The target is a bacterial tRNA-binding protein.

Target sequence: MAAQAPDPASPTPPPIAPVITIEDFARVSVRVGTVVDAQPFPEARKPAIRLWVDFGPPLGVRQSSAQLTVHYTPDRLIGRQVLAVVNLPPRRVAGFESQVLVLGLPDGNGDVVLLRPDFLVPNGGAMY

Starting nanobody (VHH), numbered sequentially along the chain: EVQLVESGGGLVQAGGSLRLSCVASGIDISGDRLAWYRQPPGNERDWVATIQGDVTLYADSVKGRFTVSRDNAKNTLYLQMNSLEPEDTATYYCWDDDNDIWGQGTLVTVSS

In silico complex, binder last:
Amino acid sequence: MAAQAPDPASPTPPPIAPVITIEDFARVSVRVGTVVDAQPFPEARKPAIRLWVDFGPPLGVRQSSAQLTVHYTPDRLIGRQVLAVVNLPPRRVAGFESQVLVLGLPDGNGDVVLLRPDFLVPNGGAMY
Amino acid sequence: EVQLVESGGGLVQAGGSLRLSCVASGIDISGDRLAWYRQPPGNERDWVATIQGDVTLYADSVKGRFTVSRDNAKNTLYLQMNSLEPEDTATYYCWDDDNDIWGQGTLVTVSS
């Protein structure tokens, strides 16, 4: 009875990627860190914020560029825990070296919402 | 009415100590992610420390000098500040991250 879907504006999740092994998953290093500095990034092509994230030893502080300007401002990011992939090659974005990939999810409008632990954990904690 | 009220600020000489308190009313802050921030005069707000459960996190600039703690029976968050330096001069704010509630701040002035 409900064959028509007159809702073309609704966001749709991407298709699930092909099957992987647990060993494939383990090769992606996702760590928790605390944002210790954040600065505007007006040079970026898409609106972004530059982050410095402390992952604790041995990684220490790493930097990232992330498209967070809808829900976040630099001053509200400082002190917040985030999750990031830490074992990707760095990328240069408008002259800024982005060393880690800070993780987020789209909300109902497709704008980025950050991931963080449900409870506070030590920096450097590994996702598994 | 829900509020966080900081106290304990004041004028102190470099090398001295202060203990700040943040008393919550109208909510139970047990188990919440609680933080201290500070805003130096003419500058942006900086993160100082965060506590939840038995986990504490500190900004590098205060590690070893400041201790965040809480007393759930008194519904109170504390910041013990030792070996104070003039760079620690700021208005200090407590924040309940889980409820997104800020206190009004208490001023700490560290003279040289």

Every structure and binding outcome described here comes from computation rather than experiment.

## Variant 1: T50K and I51R

With T50K and I51R, both in the binder's CDR2, predicted binding goes down sharply. In the starting design, Thr50 rests against the target's Leu120, while Ile51 only grazes it. The variant cannot be placed on the target with confidence, so there are no new contacts to inspect. Two long cationic side chains may be a poor match for a leucine surface, but we cannot apportion the blame between them. The starting design remains our template.

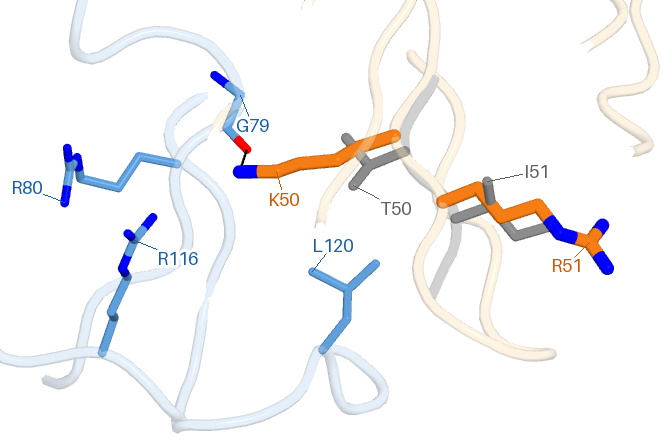
T50K and I51R with target Gly79, Arg80, Arg116 and Leu120, showing old side chains in gray, new ones in orange and target residues in blue. Only one of the repeated predictions is pictured each time, with dashes for its possible hydrogen bonds; the text follows the consensus of the predictions, so the two can differ.

## Variant 2: D97W

Introducing D97W into CDR3 greatly decreases the predicted affinity. The template's Asp97 forms a salt bridge with target Arg116, and with tryptophan there, no reliable complex emerges. The mutation removes the negative charge and adds a bulky ring, either of which could upset this site. We keep Asp97.

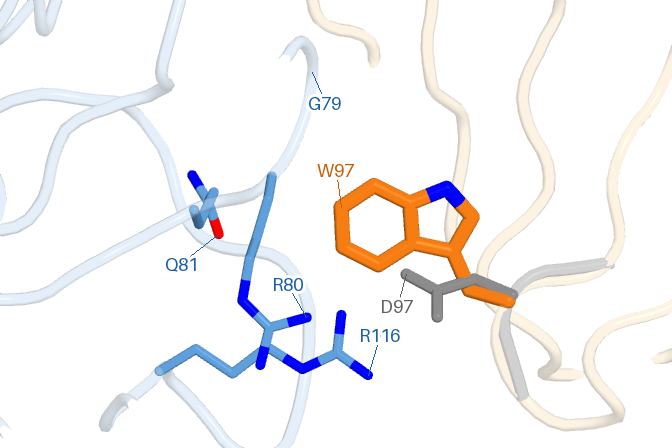
D97W laid onto the template's pose, with target Gly79, Arg80, Gln81 and Arg116.

## Variant 3: R33K and D97E

With R33K in CDR1 and D97E in CDR3, the binder is expected to bind far worse. Binder Arg33 lies against target Arg116, despite their like charges, and hydrogen-bonds to the backbone of target Asp118. Asp97 pairs with that same Arg116, probably making the close approach of two arginines tolerable.

Both mutations preserve charge, yet the variant has no dependable binding mode. This suggests that reach and hydrogen-bond geometry matter at one or both positions. Neither mutation is kept.

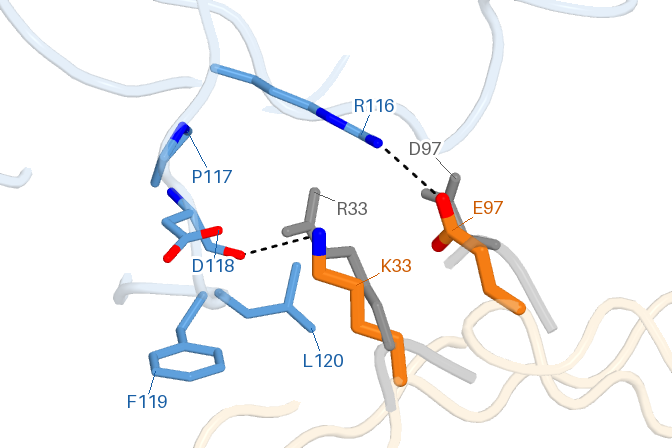
R33K and D97E with target Arg116, Pro117, Asp118, Phe119 and Leu120.

## Variant 4: L57F

The computed verdict on L57F is much reduced binding. Leu57, in CDR2, sits against target Gln81 and Leu120, whereas the phenylalanine variant has no well-defined position on the target. Both side chains are hydrophobic, so shape is the likelier problem: a rigid, flat ring may not fit where a branched leucine does. The template is unchanged.

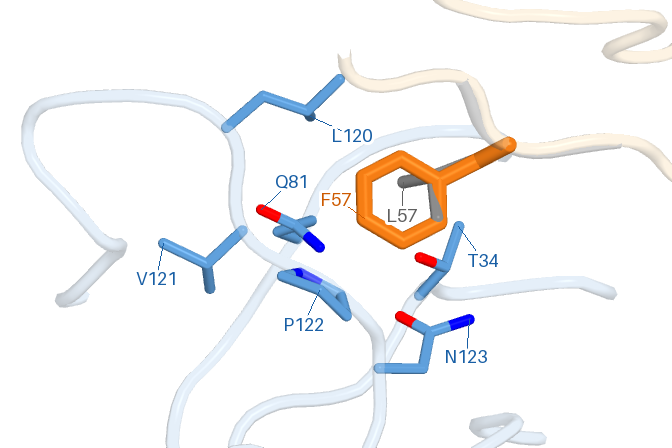
L57F laid onto the template's pose, with target residues including Thr34, Gln81 and Leu120.

## Variant 5: G53R

Predicted affinity after G53R is improved. Gly53, in CDR2, has no persistent contact with the target, while arginine reaches far enough to brush target Phe119. Arginine can lie favorably against an aromatic ring, so it may extend the edge of the interface, although such a light touch is only a partial explanation. G53R joins the template.

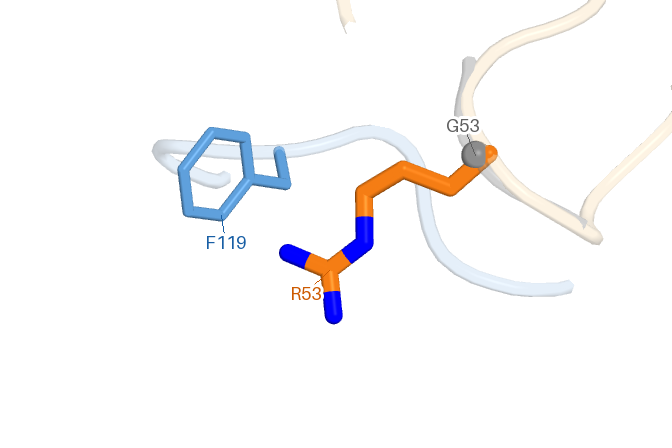
G53R with target Phe119.

## Variant 6: L57F alongside Arg53

After L57F on the new template, the modelled interface is far less stable. Once again, replacing the leucine that meets target Gln81 and Leu120 leaves no trustworthy complex. Arg53 does not compensate, which supports the idea of a local shape requirement at position 57. Leucine stays.

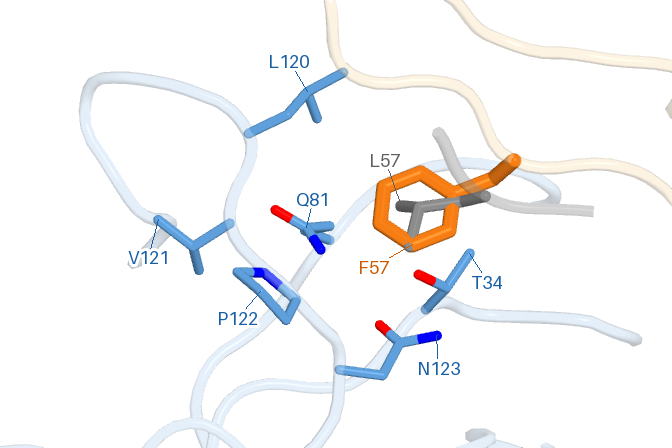
L57F with target Thr34, Gln81 and Leu120 through Asn123.

## Variant 7: Q52Y

What happens with Q52Y is that predicted binding falls steeply. Gln52 does two jobs in CDR2: it lies along target Phe119 and Leu120, and it hydrogen-bonds to the Leu120 backbone. The tyrosine variant finds no convincing placement. An aromatic ring could in principle suit those hydrophobic neighbors, but it probably cannot reproduce the fit and hydrogen bonding of glutamine. We keep Gln52.

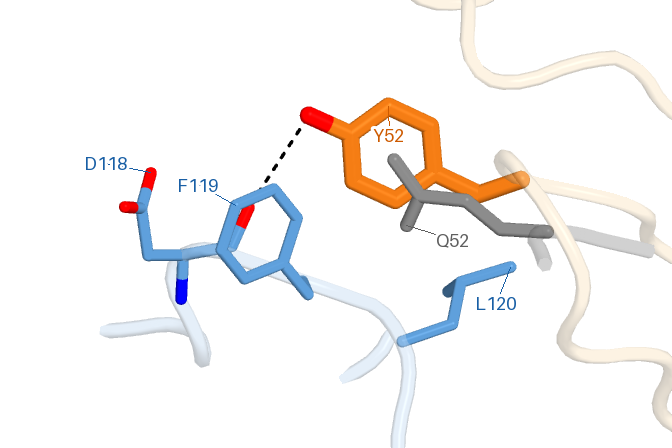
Q52Y with target Asp118, Phe119 and Leu120.

## Variant 8: D100E

Introducing D100E into CDR3 leaves the predicted affinity about the same. Asp100 makes a salt bridge with target Arg76, whereas glutamate settles on no target partner. Since the bridge disappears at no evident cost, it seems to contribute little, as is common for ion pairs that compete with water. The template retains Asp100.

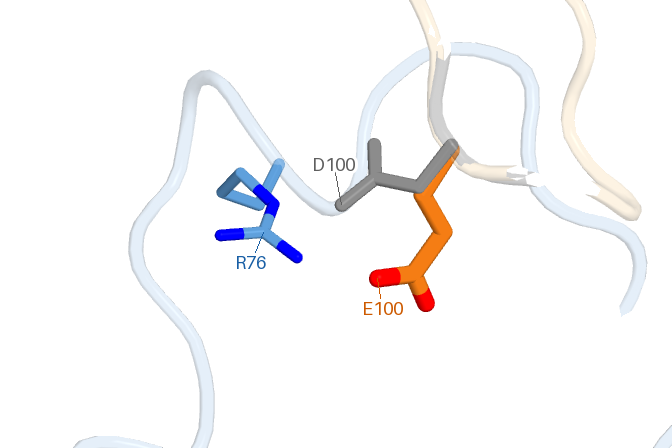
D100E with target Arg76.

## Variant 9: R53K and D97L

With R53K and D97L in place, the binder is predicted to bind much worse. Lys53 leans on target Phe119 more fully than arginine does, but Leu97 gives up the salt bridge to target Arg116 and merely skims target Arg80.

Other contacts shift too. Binder Arg33 loses its hydrogen bond to the target's Asp118 backbone, binder Thr50 comes away from target Leu120, and binder Trp95 now meets target Arg76. Losing the aspartate is the likelier cause, given D97W, though the two mutations are not separated here. Both are dropped.

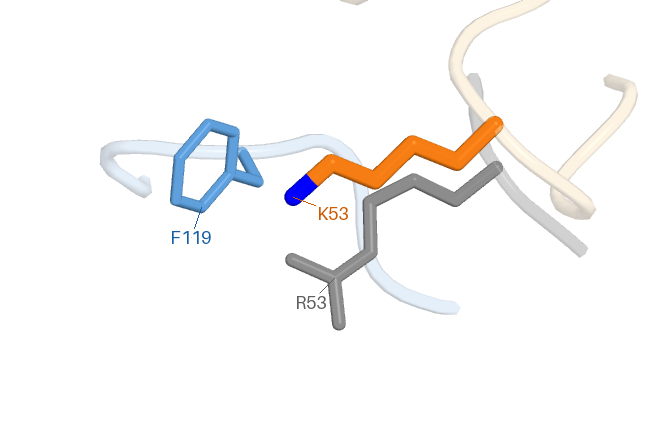
R53K with target Phe119.

## Variant 10: Q52N

The verdict on Q52N is a large reduction in predicted binding. Asparagine keeps the amide but is one methylene shorter, and the complex can no longer be modelled with confidence. Presumably glutamine's length lets it both cover target Phe119 and Leu120 and reach the Leu120 backbone. Together with Q52Y, this points to a narrow tolerance for size and shape. Gln52 stays.

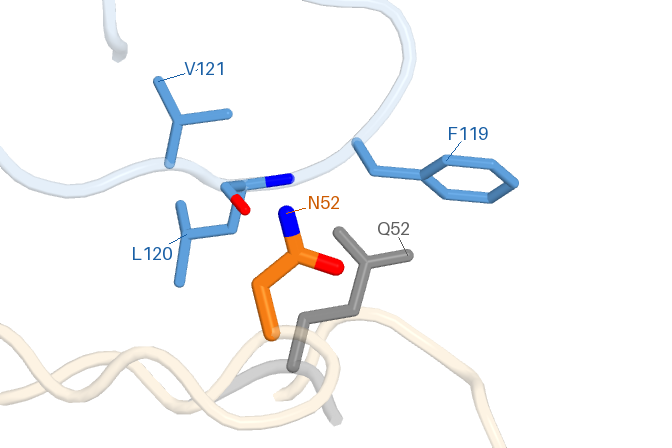
Q52N laid onto the template's pose, with target Phe119, Leu120 and Val121.

## Variant 11: D97N

Computed affinity after D97N is greatly reduced. Asparagine is nearly the same size as aspartate but cannot form its salt bridge with target Arg116, and the binder's placement becomes uncertain. With bulk largely ruled out, this is good reason to think that the negative charge itself matters. The mutation is discarded.

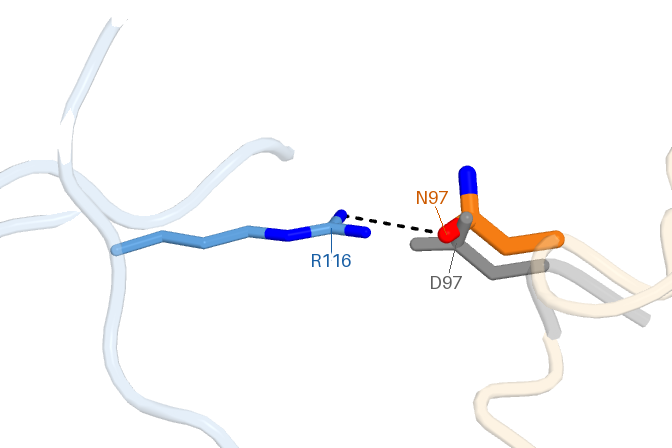
D97N with target Arg116.

## Variant 12: D97S

The interface after D97S is predicted to be much less stable. This time we have a complex to examine, and Ser97 makes no lasting contact with the target. Small, polar serine apparently cannot stand in for a carboxylate opposite target Arg116, in line with the other neutral replacements. The template keeps Asp97.

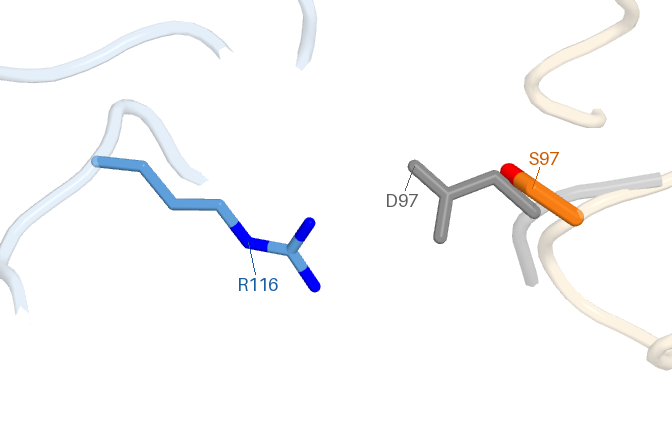
D97S with target Arg116.

## Variant 13: R33L and V55T

With R33L in CDR1 and V55T in CDR2, predicted binding drops a long way. In the template, Arg33 lies against target Arg116 and hydrogen-bonds to the backbone of target Pro117 and Asp118. Leucine trades all this for contact with target Leu120. Thr55 preserves valine's packing against target Leu120, Val121 and Pro122, and adds a hydrogen bond to the Leu120 backbone.

The contacts make the loss of Arg33 the main suspect, but without V55T alone we cannot say whether threonine helps or hurts. Neither is carried forward.

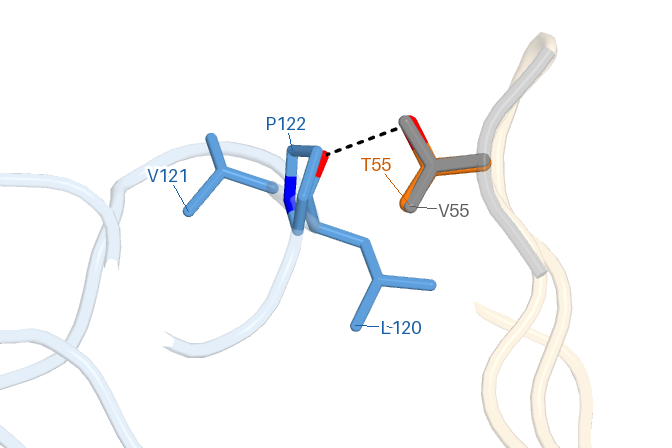
V55T with target Leu120, Val121 and Pro122.

## Variant 14: T50S

Introducing T50S into CDR2 increases the predicted affinity. Threonine presses against target Leu120, while serine, lacking the methyl group, only lightly touches target Gly79 and Leu120. Elsewhere, the binder's framework Arg45 regains a salt bridge with target Asp75 that is also seen in the starting design. The smaller side chain may let the two surfaces settle together more comfortably. T50S joins G53R in the template.

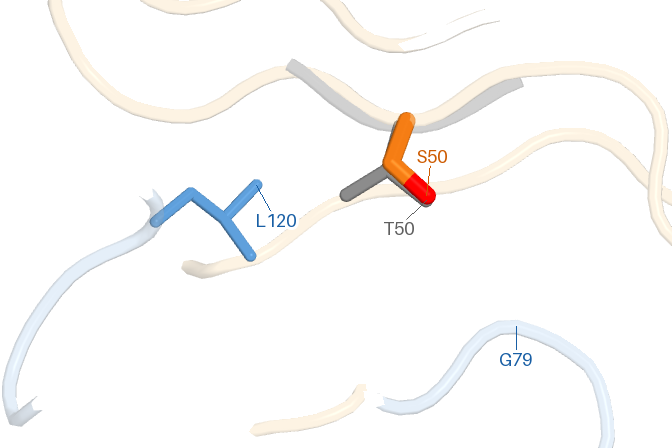
T50S with target Gly79 and Leu120.

## Variant 15: N99H and D100E

With N99H and D100E in CDR3, the binder is expected to bind better. Neither asparagine nor histidine at position 99 engages the target consistently. Glu100 again gives up the bridge to target Arg76, and the one between binder Arg45 and target Asp75 also disappears, so the contacts do not explain the gain.

It is tempting to credit histidine, since D100E alone makes little difference, but that comparison uses an earlier template. Both mutations are carried forward.

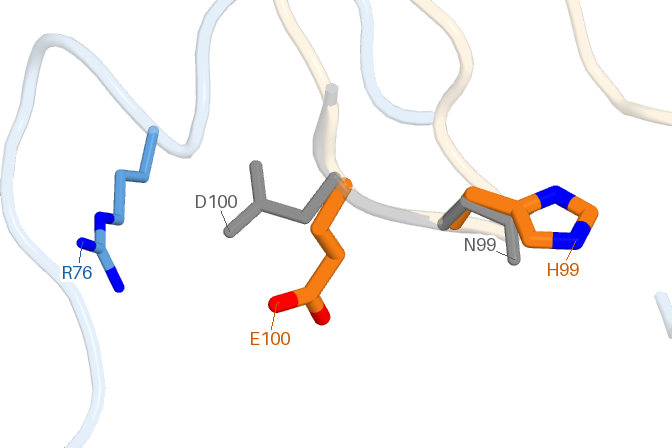
N99H and D100E with target Arg76.

## Variant 16: Q52Y and R53W

The computed verdict on Q52Y with R53W is severely reduced binding. In the current template, Gln52 and Arg53 both rest on target Phe119, and Gln52 still holds the backbone of target Leu120. With two large aromatics in their place, no credible arrangement emerges. Q52Y is damaging by itself and could account for this, leaving the effect of Trp53 unknown. The template stands.

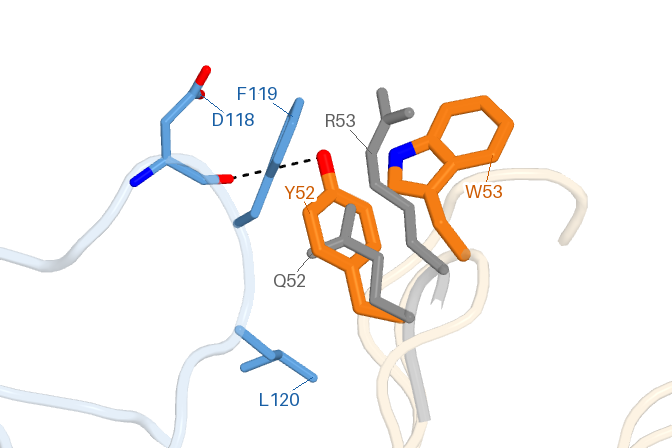
Q52Y and R53W with target Asp118, Phe119 and Leu120.

## Variant 17: Q52R and R53K

Predicted affinity after Q52R and R53K is much lower. The variant cannot be positioned reliably, so we cannot see what replaces the contacts with target Phe119 and Leu120. Lysine can reach Phe119, as variant 9 shows, which makes the loss of Gln52 the more plausible cause. R53K is never tested alone, however, and may contribute. Neither mutation is kept.

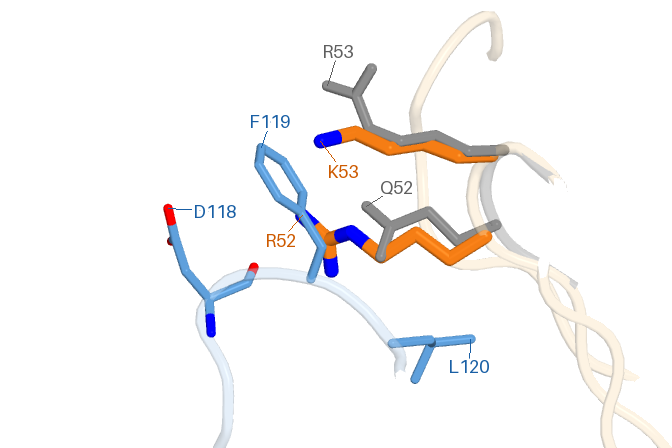
Q52R and R53K laid onto the template's pose, with target Asp118, Phe119 and Leu120.

## The final design

The best design is variant 15, which carries T50S, G53R, N99H and D100E. It is predicted to bind far better than the starting nanobody, and its interface is modelled with confidence.

Final sequence: EVQLVESGGGLVQAGGSLRLSCVASGIDISGDRLAWYRQPPGNERDWVASIQRDVTLYADSVKGRFTVSRDNAKNTLYLQMNSLEPEDTATYYCWDDDHEIWGQGTLVTVSS

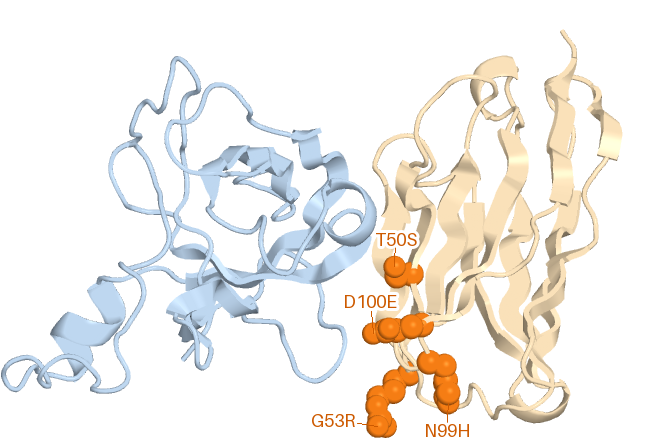
The whole final complex, with the target in pale blue, the binder in pale orange and side chains that differ from the start as orange spheres.

## What this target wants from a binder

The predictions favor a binder that closely fits the target's loop from Arg116 to Val121. At one end, they call for aspartate at binder position 97 to pair with Arg116, and probably arginine at 33 to hydrogen-bond to the Pro117 and Asp118 backbone. Further along, they favor glutamine at 52 for the Leu120 backbone, arginine at 53 against Phe119, and leucine at 57 against Gln81 and Leu120, while binder Val55 covers Leu120 and Val121.

The framework supplies a second patch, where binder Tyr37 holds target Ile78 and binder Trp47 lies across target Thr34, Val36, Ile78 and Gly79. Neither aromatic is varied, so their importance is inferred from contacts alone. Serine is preferred to threonine at binder position 50, and His99 with Glu100 is favored as a pair for reasons that remain unclear. The salt bridges to target Asp75 and Arg76 appear dispensable.

The predictions argue against neutralizing position 97, shortening or enlarging Gln52, and putting phenylalanine at 57. Even conservative swaps deserve caution at these positions, where the modelled interface seems to depend on exact reach and shape as well as chemical class.